The target is a barstar (barnase inhibitor) domain-containing protein from Atopobiaceae.

Target sequence: MATVKIREASDASEQEIFQQIAKKLKFPDYFGNNFAALEDCLGDMTESTRVDIVRYRDDPDPKRRAFFGTLCAVVARVALENPNVHLTMYEK

Starting nanobody, numbered sequentially along the chain: QWQLVESGGGLVQAGGSLRLSCTASGFDFSNSIFGWYRQTAGNEREWVAFILFGDNKLYADSVKGRFTISRDNAKNTVYLQMNSLKPEDTAVYYCATQSSSPGSVPSWGQGTPVTVSS

Folding the sequences together gives this model.
């Protein structure tokens, strides 16, 4: 069981968030740190995988809110198509 | 095993409304994510809306403000309320689900066609 937890309230940059996911889920070294690459790599997961995303309701940065919205949408789309991938989302 | 039955599709004039329903029979409705997708001829399925645990909802940009996803756990039913419909919304709409439990398998409905005339 592979698990990664990503928090909107952290100070991690977009690149750092992609790298946290890639490291924890053991993506290939050529991973491109973008949503298209993330969707491809998650789509290829054969190990049982859970992605936990903790949203931040009062995040004042609209760009960061949009990034995490897109992250959730990409993971949810993969979860509905790949039986090995599961999304859990909380908002605090 | 999940069984999903979509209904509510049909022909509607631009500017009109439809409500799609997806009735699920399955193991753990309240702990499942549900999504609506749509597909036009010759194209890949496009996600439209998701409803996640705790009733968190996500929408594609093309439908934000016009479509609303909801669910009624007592009836094991997910709804897609489609308002201000445009000809571009013409598609076959599919309901999909997966339980949060590891090892669960995604399930898809048969699709319900929606036609929006100009």
């Amino acid at each position: 069981m592979a698990t990664v937890k990503i928090r909107e309230a952290s100070d991690a940059s977009e690149q750092e968030i992609f790298q946290q996911i890639a490291k924890k889920l053991k993506f290939p070294d050529y991973f491109g740190n973008n949503f298209a690459a993330l969707e491809d790599c998650l789509g290829d997961m054969t190990e049982s995988t859970r992605v936990d995303i903790v949203r931040y309701r009062d995040d004042p940065d609209p760009k960061r809110r949009a990034f995490f919205g897109t992250l959730c949408a990409v993971v949810a789309r993969v979860a509905l198509e790949n039986p090995n991938v599961h999304l859990t989302m909380y908002e605090k | 095993q999940w069984q999903l039955v979509e209904s509510g599709g049909g022909l509607v004039q631009a500017g009109g409304s439809l409500r799609l329903s997806c009735t699920a029979s399955g193991f753990d409705f309240s702990n499942s994510i549900f999504g609506w997708y749509r597909q036009t001829a010759g194209n890949e399925r496009e996600w439209v809306a998701f409803i996640l645990f705790g009733d968190n909802k996500l929408y594609a940009d093309s439908v934000k403000g016009r479509f609303t996803i909801s669910r009624d756990n007592a009836k094991n039913t997910v709804y897609l309320q489609m308002n201000s419909l445009k000809p571009e919304d013409t598609a076959v709409y599919y309901c999909a689900t997966q339980s949060s439990s590891p090892g669960s398998v995604p399930s898809w409905g048969q699709g319900t066609p929606v036609t929006v005339s100009s």

All structures here are predicted, and every change in binding is computed from them rather than measured.

Q: What happens with F to Y at position 50 in the binder's CDR2, together with P to M at position 102 in CDR3?

A: The variant ranks worse than the starting design, which remains the running best. Binder F50 lies against the target's helix at A73, A76, R77 and L80, while P102 meets target M1. The variant cannot be placed reliably. A tyrosine hydroxyl may suit that largely nonpolar patch poorly, but either substitution could be responsible.

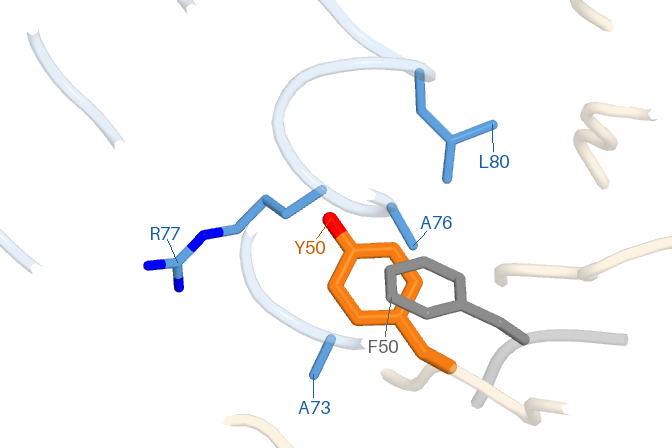
F to Y at position 50 near target A73, A76, R77 and L80, with the old side chain gray, the new one orange and target residues blue. The close-ups each come from a single predicted structure, whose polar contacts are dashed; only those that persist from model to model count as bonds in the text.

Q: How does S to L at position 100 in CDR3 fare?

A: It is predicted to bind more weakly. The serine has no consistent contact with the target, and the leucine variant has no dependable pose, so the contacts do not explain the loss.

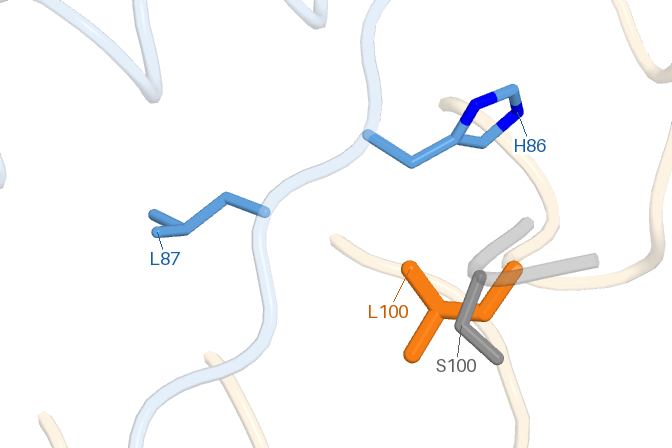
S to L at position 100, overlaid on the earlier pose, near target H86 and L87.

Q: What about G to W at position 35 in CDR1?

A: This comes out behind in the prediction. Binder G35 just grazes target L80, and with tryptophan the binder's placement is uncertain. There may be too little room for a large ring system where there was no side chain.

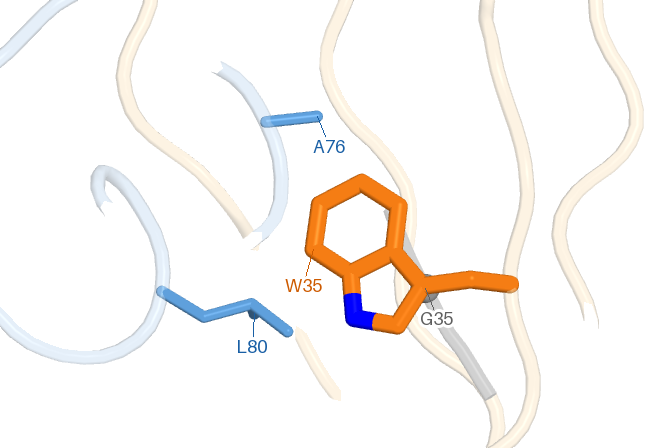
G to W at position 35, near target A76 and L80.

Q: What does N to F at position 56 in CDR2 do?

A: It ranks far better and becomes the running best, so F56 is carried forward. The asparagine rests only on target M89, whereas the phenylalanine also reaches target R55 and C72. The ring probably covers the nonpolar cysteine and methionine, and the long arginine side chain, more effectively than a small polar amide.

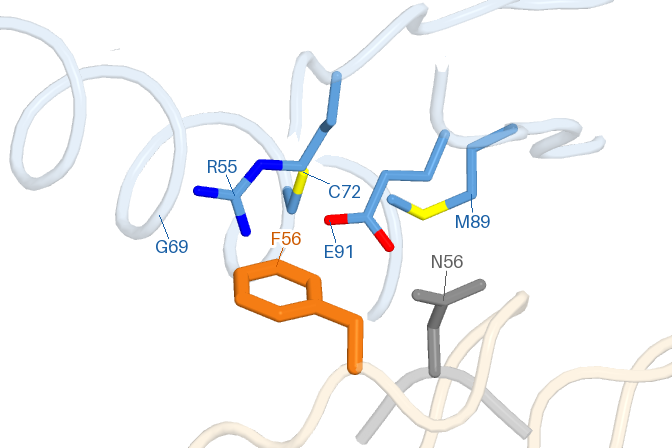
N to F at position 56, near target R55, G69, C72, M89 and E91.

Q: What comes of pairing A to I at position 96 with T to I at position 97, both in CDR3?

A: The pair is predicted to bind far worse than the running best. Both original residues only brush target L80, and the variant has no reliable pose. Bulkier side chains may crowd the base of the loop, though their separate effects are unknown.

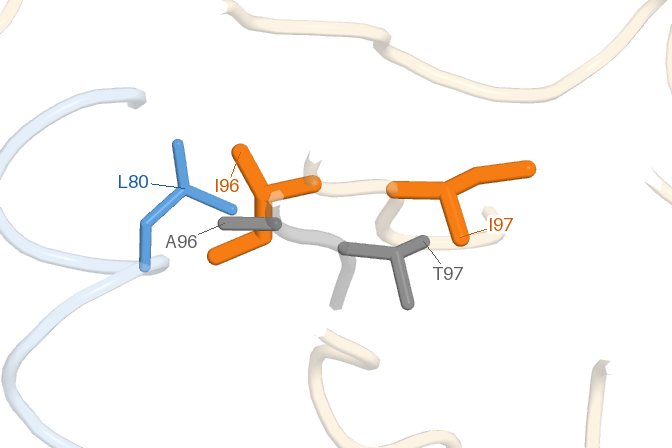
A to I at position 96 and T to I at position 97, near target L80.

Q: How does the design respond to V to E at position 105 in CDR3?

A: It ranks worse. The valine sits against target P83, which the glutamate hardly reaches. A charged side chain is probably a poorer partner for the nonpolar proline ring.

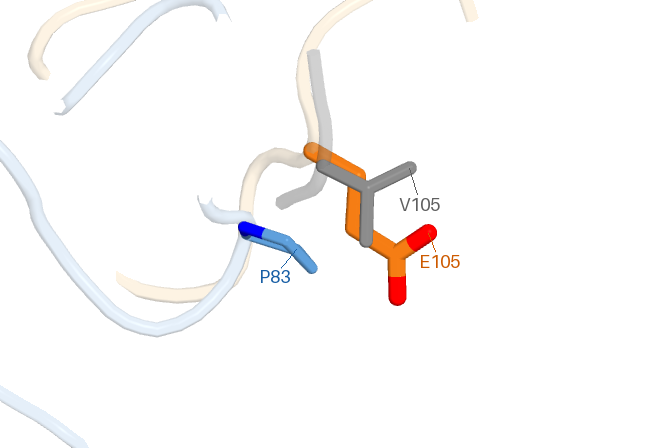
V to E at position 105, near target P83.

Q: And its neighbor in the loop, with S to H at position 104?

A: Predicted binding is weaker. Binder S104 has a backbone hydrogen bond with target H86, while the histidine only skims target P83 and H86. The larger side chain may move the loop enough to break that bond.

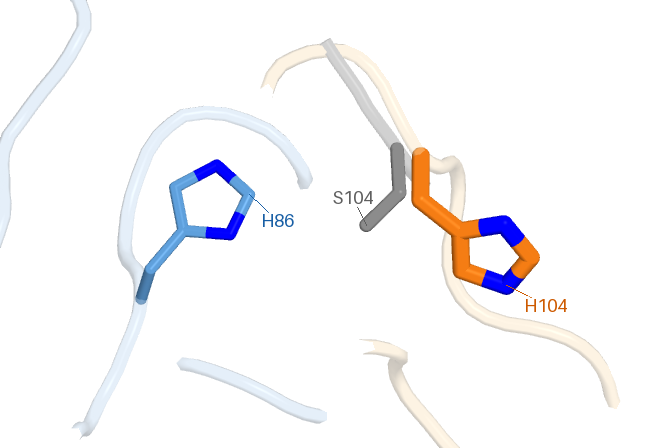
S to H at position 104, near target H86.

Q: What if CDR3 takes both S to Y at position 100 and P to N at position 106?

A: The variant falls far behind in the prediction. Binder S100 lightly touches target H86, L87 and T88, and P106 rests on target L80 and P83. The new residues cannot be placed with confidence. Losing the rigid, nonpolar proline could matter, but so could the bulk of the tyrosine.

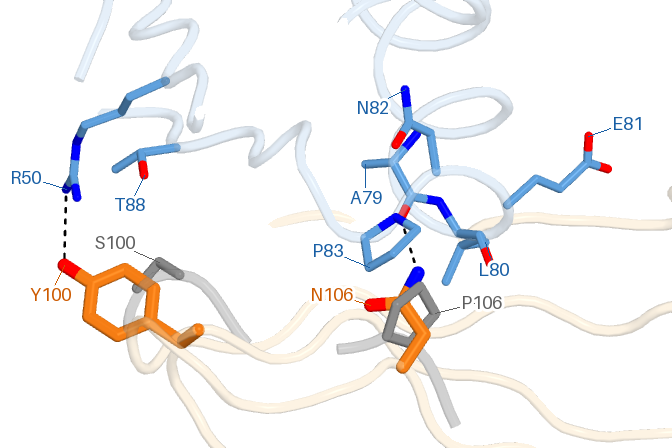
P to N at position 106 and S to Y at position 100, with target residues including L80, P83 and T88.

Q: What follows from L to W at position 52 in CDR2, with S to D at position 99 in CDR3?

A: This ranks far worse. Binder L52 spans target A76, L87 and M89. Tryptophan keeps only M89, although it adds a hydrogen bond to that residue's backbone. Position 99 loses its faint contact with target H86. Elsewhere, binder A96 gains target L80, but I33 leaves it, and binder F53 leaves target T88 and M89. The large ring may displace its neighbors, though the aspartate's share is unknown.

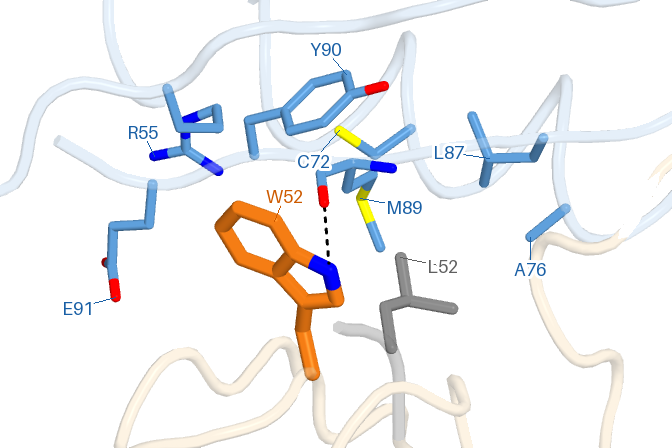
L to W at position 52, with target residues including A76, L87 and M89.

Q: What does S to N at position 99 do on its own?

A: It ranks about the same, and the running best keeps its serine. Both small polar residues make only glancing contact with target H86, which fits the unchanged prediction.

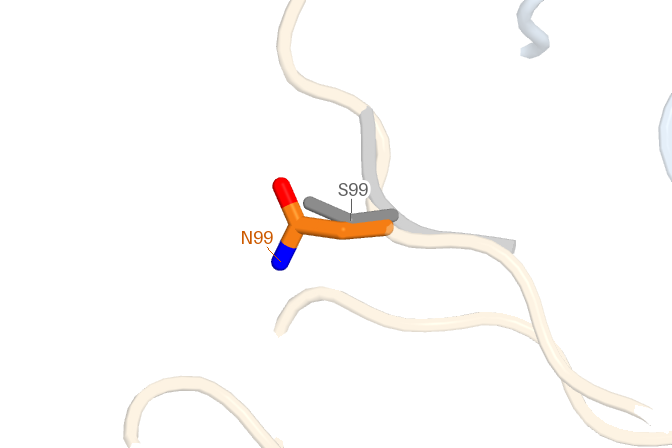
S to N at position 99, with no target residue close enough to be drawn.

Q: How do L to T at position 58 in CDR2 and S to Y at position 100 in CDR3 fare together?

A: The variant is predicted to bind far more weakly. Binder L58 covers G69, C72 and A73 on the target's helix, whereas threonine only grazes A73. The tyrosine settles on target L87 and M89, and the binder shifts. Binder F56 gains target G69 and A96 gains target L80, but I33 loses L80, and L52 loses L87 and M89. The new contacts apparently do not make up for the lost nonpolar ones, though neither substitution is tested alone.

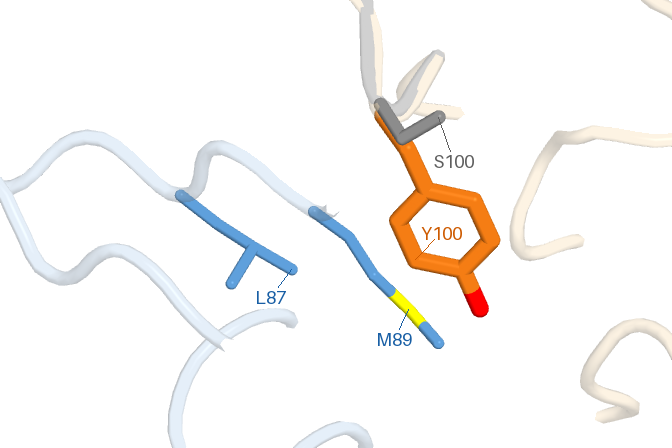
S to Y at position 100, with the old binder overlaid on the new pose, near target L87 and M89.

Q: What about L to R at position 52 in CDR2, plus P to E at position 102 in CDR3?

A: The pair ranks far worse. In the running best, L52 touches target A76, L87 and M89, and P102 touches target M1. No trustworthy pose emerges for the variant. Both substitutions put a charge where the contacts were nonpolar, and either could be costly.

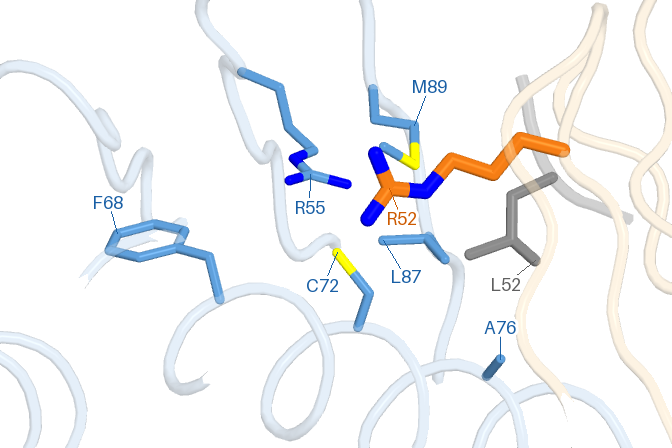
L to R at position 52, overlaid on the earlier pose, with target residues including R55, A76, L87 and M89.

Q: What is the effect of F to S at position 56?

A: The design is predicted to bind far worse. Serine removes the ring that lies against target R55, C72 and M89, and the binder's position becomes uncertain. With asparagine and serine both well behind phenylalanine, this site appears to favor a large nonpolar side chain.

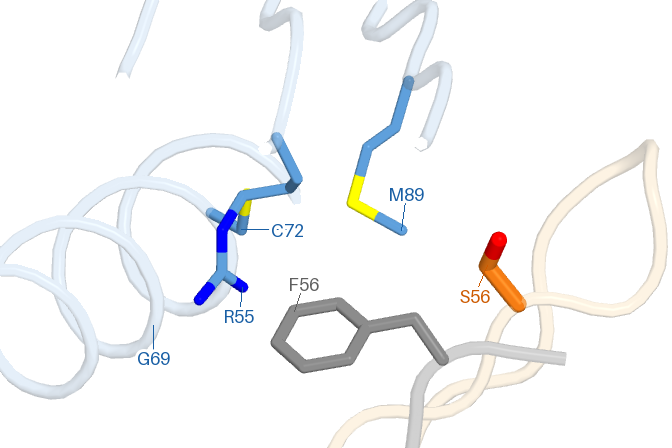
F to S at position 56, near target R55, G69, C72 and M89.

Q: How does P to A at position 106 in CDR3 compare?

A: It comes out behind in the prediction. Proline contacts target L80 and P83, and alanine keeps only L80. Binder V105 also loses target P83, I33 loses target A76, and F50 loses target A73. These scattered losses suggest that the proline holds CDR3 in a shape that helps seat the rest of the binder.

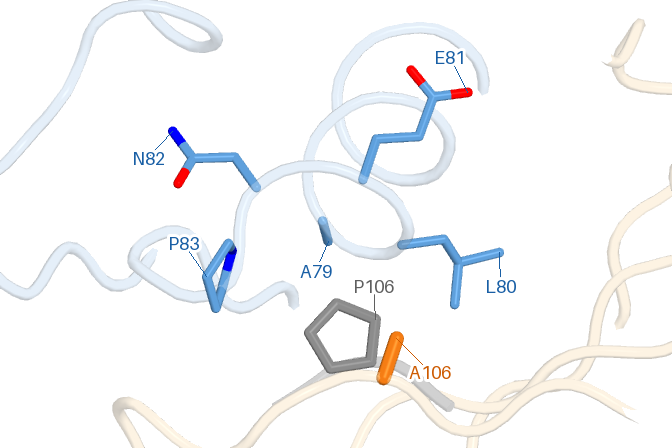
P to A at position 106, near target A79 through P83.

Q: What happens when L to W at position 52 comes with T to M at position 97?

A: Predicted binding is far weaker. Binder L52 fits against target A76, L87 and M89, while T97 scarcely reaches target L80. The variant's contacts cannot be read reliably. Both trials with W52 fare badly, which hints that it is too bulky, but each includes a second substitution.

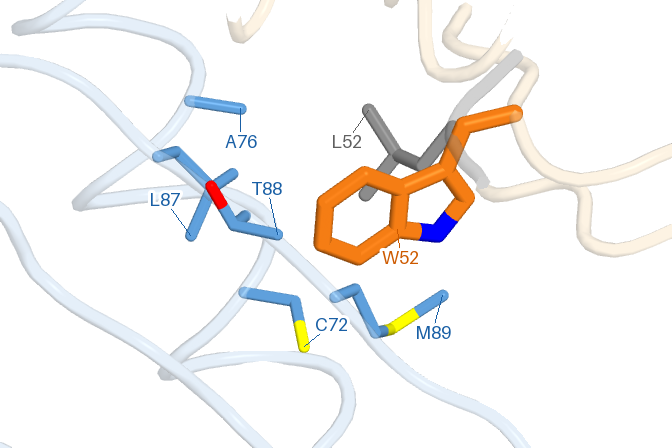
L to W at position 52, near target C72, A76, L87, T88 and M89.

Q: What does I to V at position 33 in CDR1 do?

A: It ranks far worse. The isoleucine bridges A76 and L80 on the target's helix and L87 on its strand. Valine is just one carbon smaller, yet the variant has no dependable pose. The extra reach may be needed to fill the space between helix and strand.

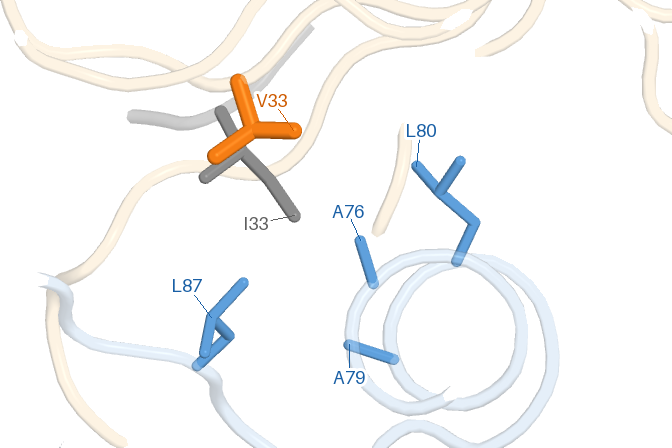
I to V at position 33, near target A76, A79, L80 and L87.

Q: What results from S to G at position 101 combined with P to A at position 106?

A: The combination lands far behind in the prediction. Binder S101 only brushes target H86, and P106 lies on target L80 and P83. The variant's placement is unclear. Since A106 alone costs less, the glycine seems to add to the loss, perhaps by loosening CDR3 further.

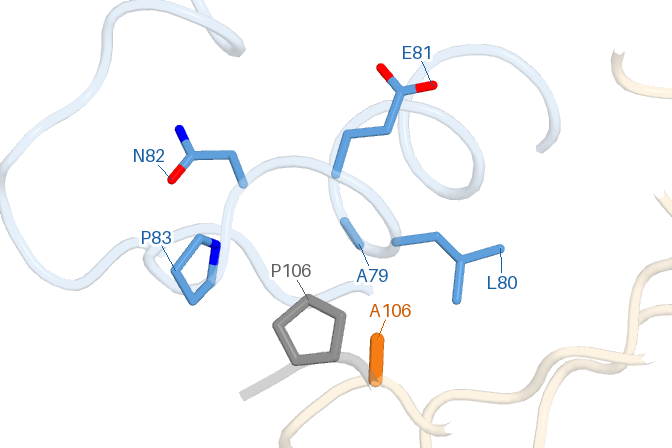
P to A at position 106, with target A79, L80, E81, N82 and P83.

Q: How do S to D at position 32 in CDR1 and Q to K at position 98 in CDR3 fare?

A: The variant is predicted to bind more tightly, and both substitutions join the running best. Position 32 has no lasting target contact before or after. Binder Q98 rests on target A79 and H86 and hydrogen bonds to H86. Lysine stays against A79 and instead bonds to the backbone of target A79 and V85. Binder A96 gains target L80, while L52 loses target L87 and M89, and S104 loses its bond with target H86.

Lysine's positive charge may suit backbone carbonyls near the end of the target's helix. However, glutamine bonds to the same two residues in the starting design, and the aspartate could act indirectly, so neither substitution can take the credit alone.

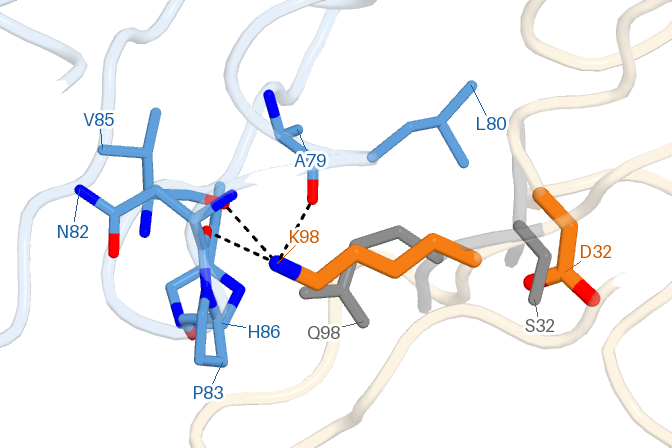
Q to K at position 98 and S to D at position 32, with target residues including A79, V85 and H86.

The overall best design carries S to D at position 32, N to F at position 56 and Q to K at position 98. It ranks far better than the start, and its interface is predicted with moderate confidence.

Final sequence: QWQLVESGGGLVQAGGSLRLSCTASGFDFSNDIFGWYRQTAGNEREWVAFILFGDFKLYADSVKGRFTISRDNAKNTVYLQMNSLKPEDTAVYYCATKSSSPGSVPSWGQGTPVTVSS

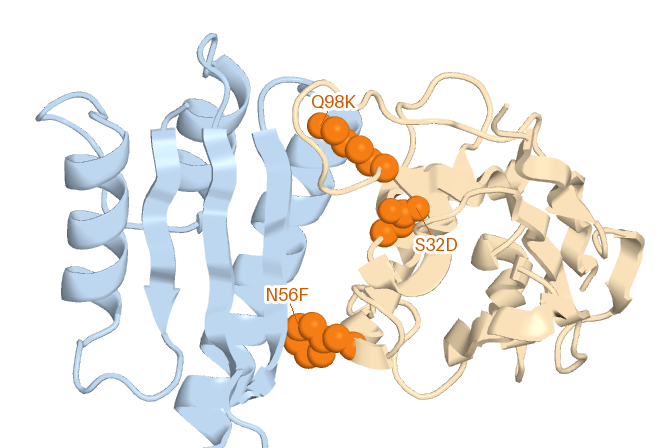
The whole final complex, with the target pale blue, the binder pale orange and side chains that differ from the start as orange spheres.

The predictions favor a binder that covers the target's helix from G69 to L80, and the neighboring strand, with nonpolar and aromatic side chains. Binder I33, F50, L52 and L58 line the helix along with framework Y37 and W47, while F53 lies on target L87, T88 and M89. The clearest gain is an aromatic ring at position 56, against target R55, C72 and M89. Single substitutions also support keeping isoleucine at 33, glycine at 35, serine at 100 and 104, valine at 105 and proline at 106. Position 98 appears to suit a long hydrogen bond donor that reaches the target's backbone, with lysine tested only alongside D32.

The predictions disfavor shrinking the nonpolar contact residues or making them polar or charged, and adding bulk at positions 35, 100 or 104. Larger residues at 52, 96 and 97 and extra flexibility in CDR3 also look unfavorable, although that evidence comes mostly from paired substitutions.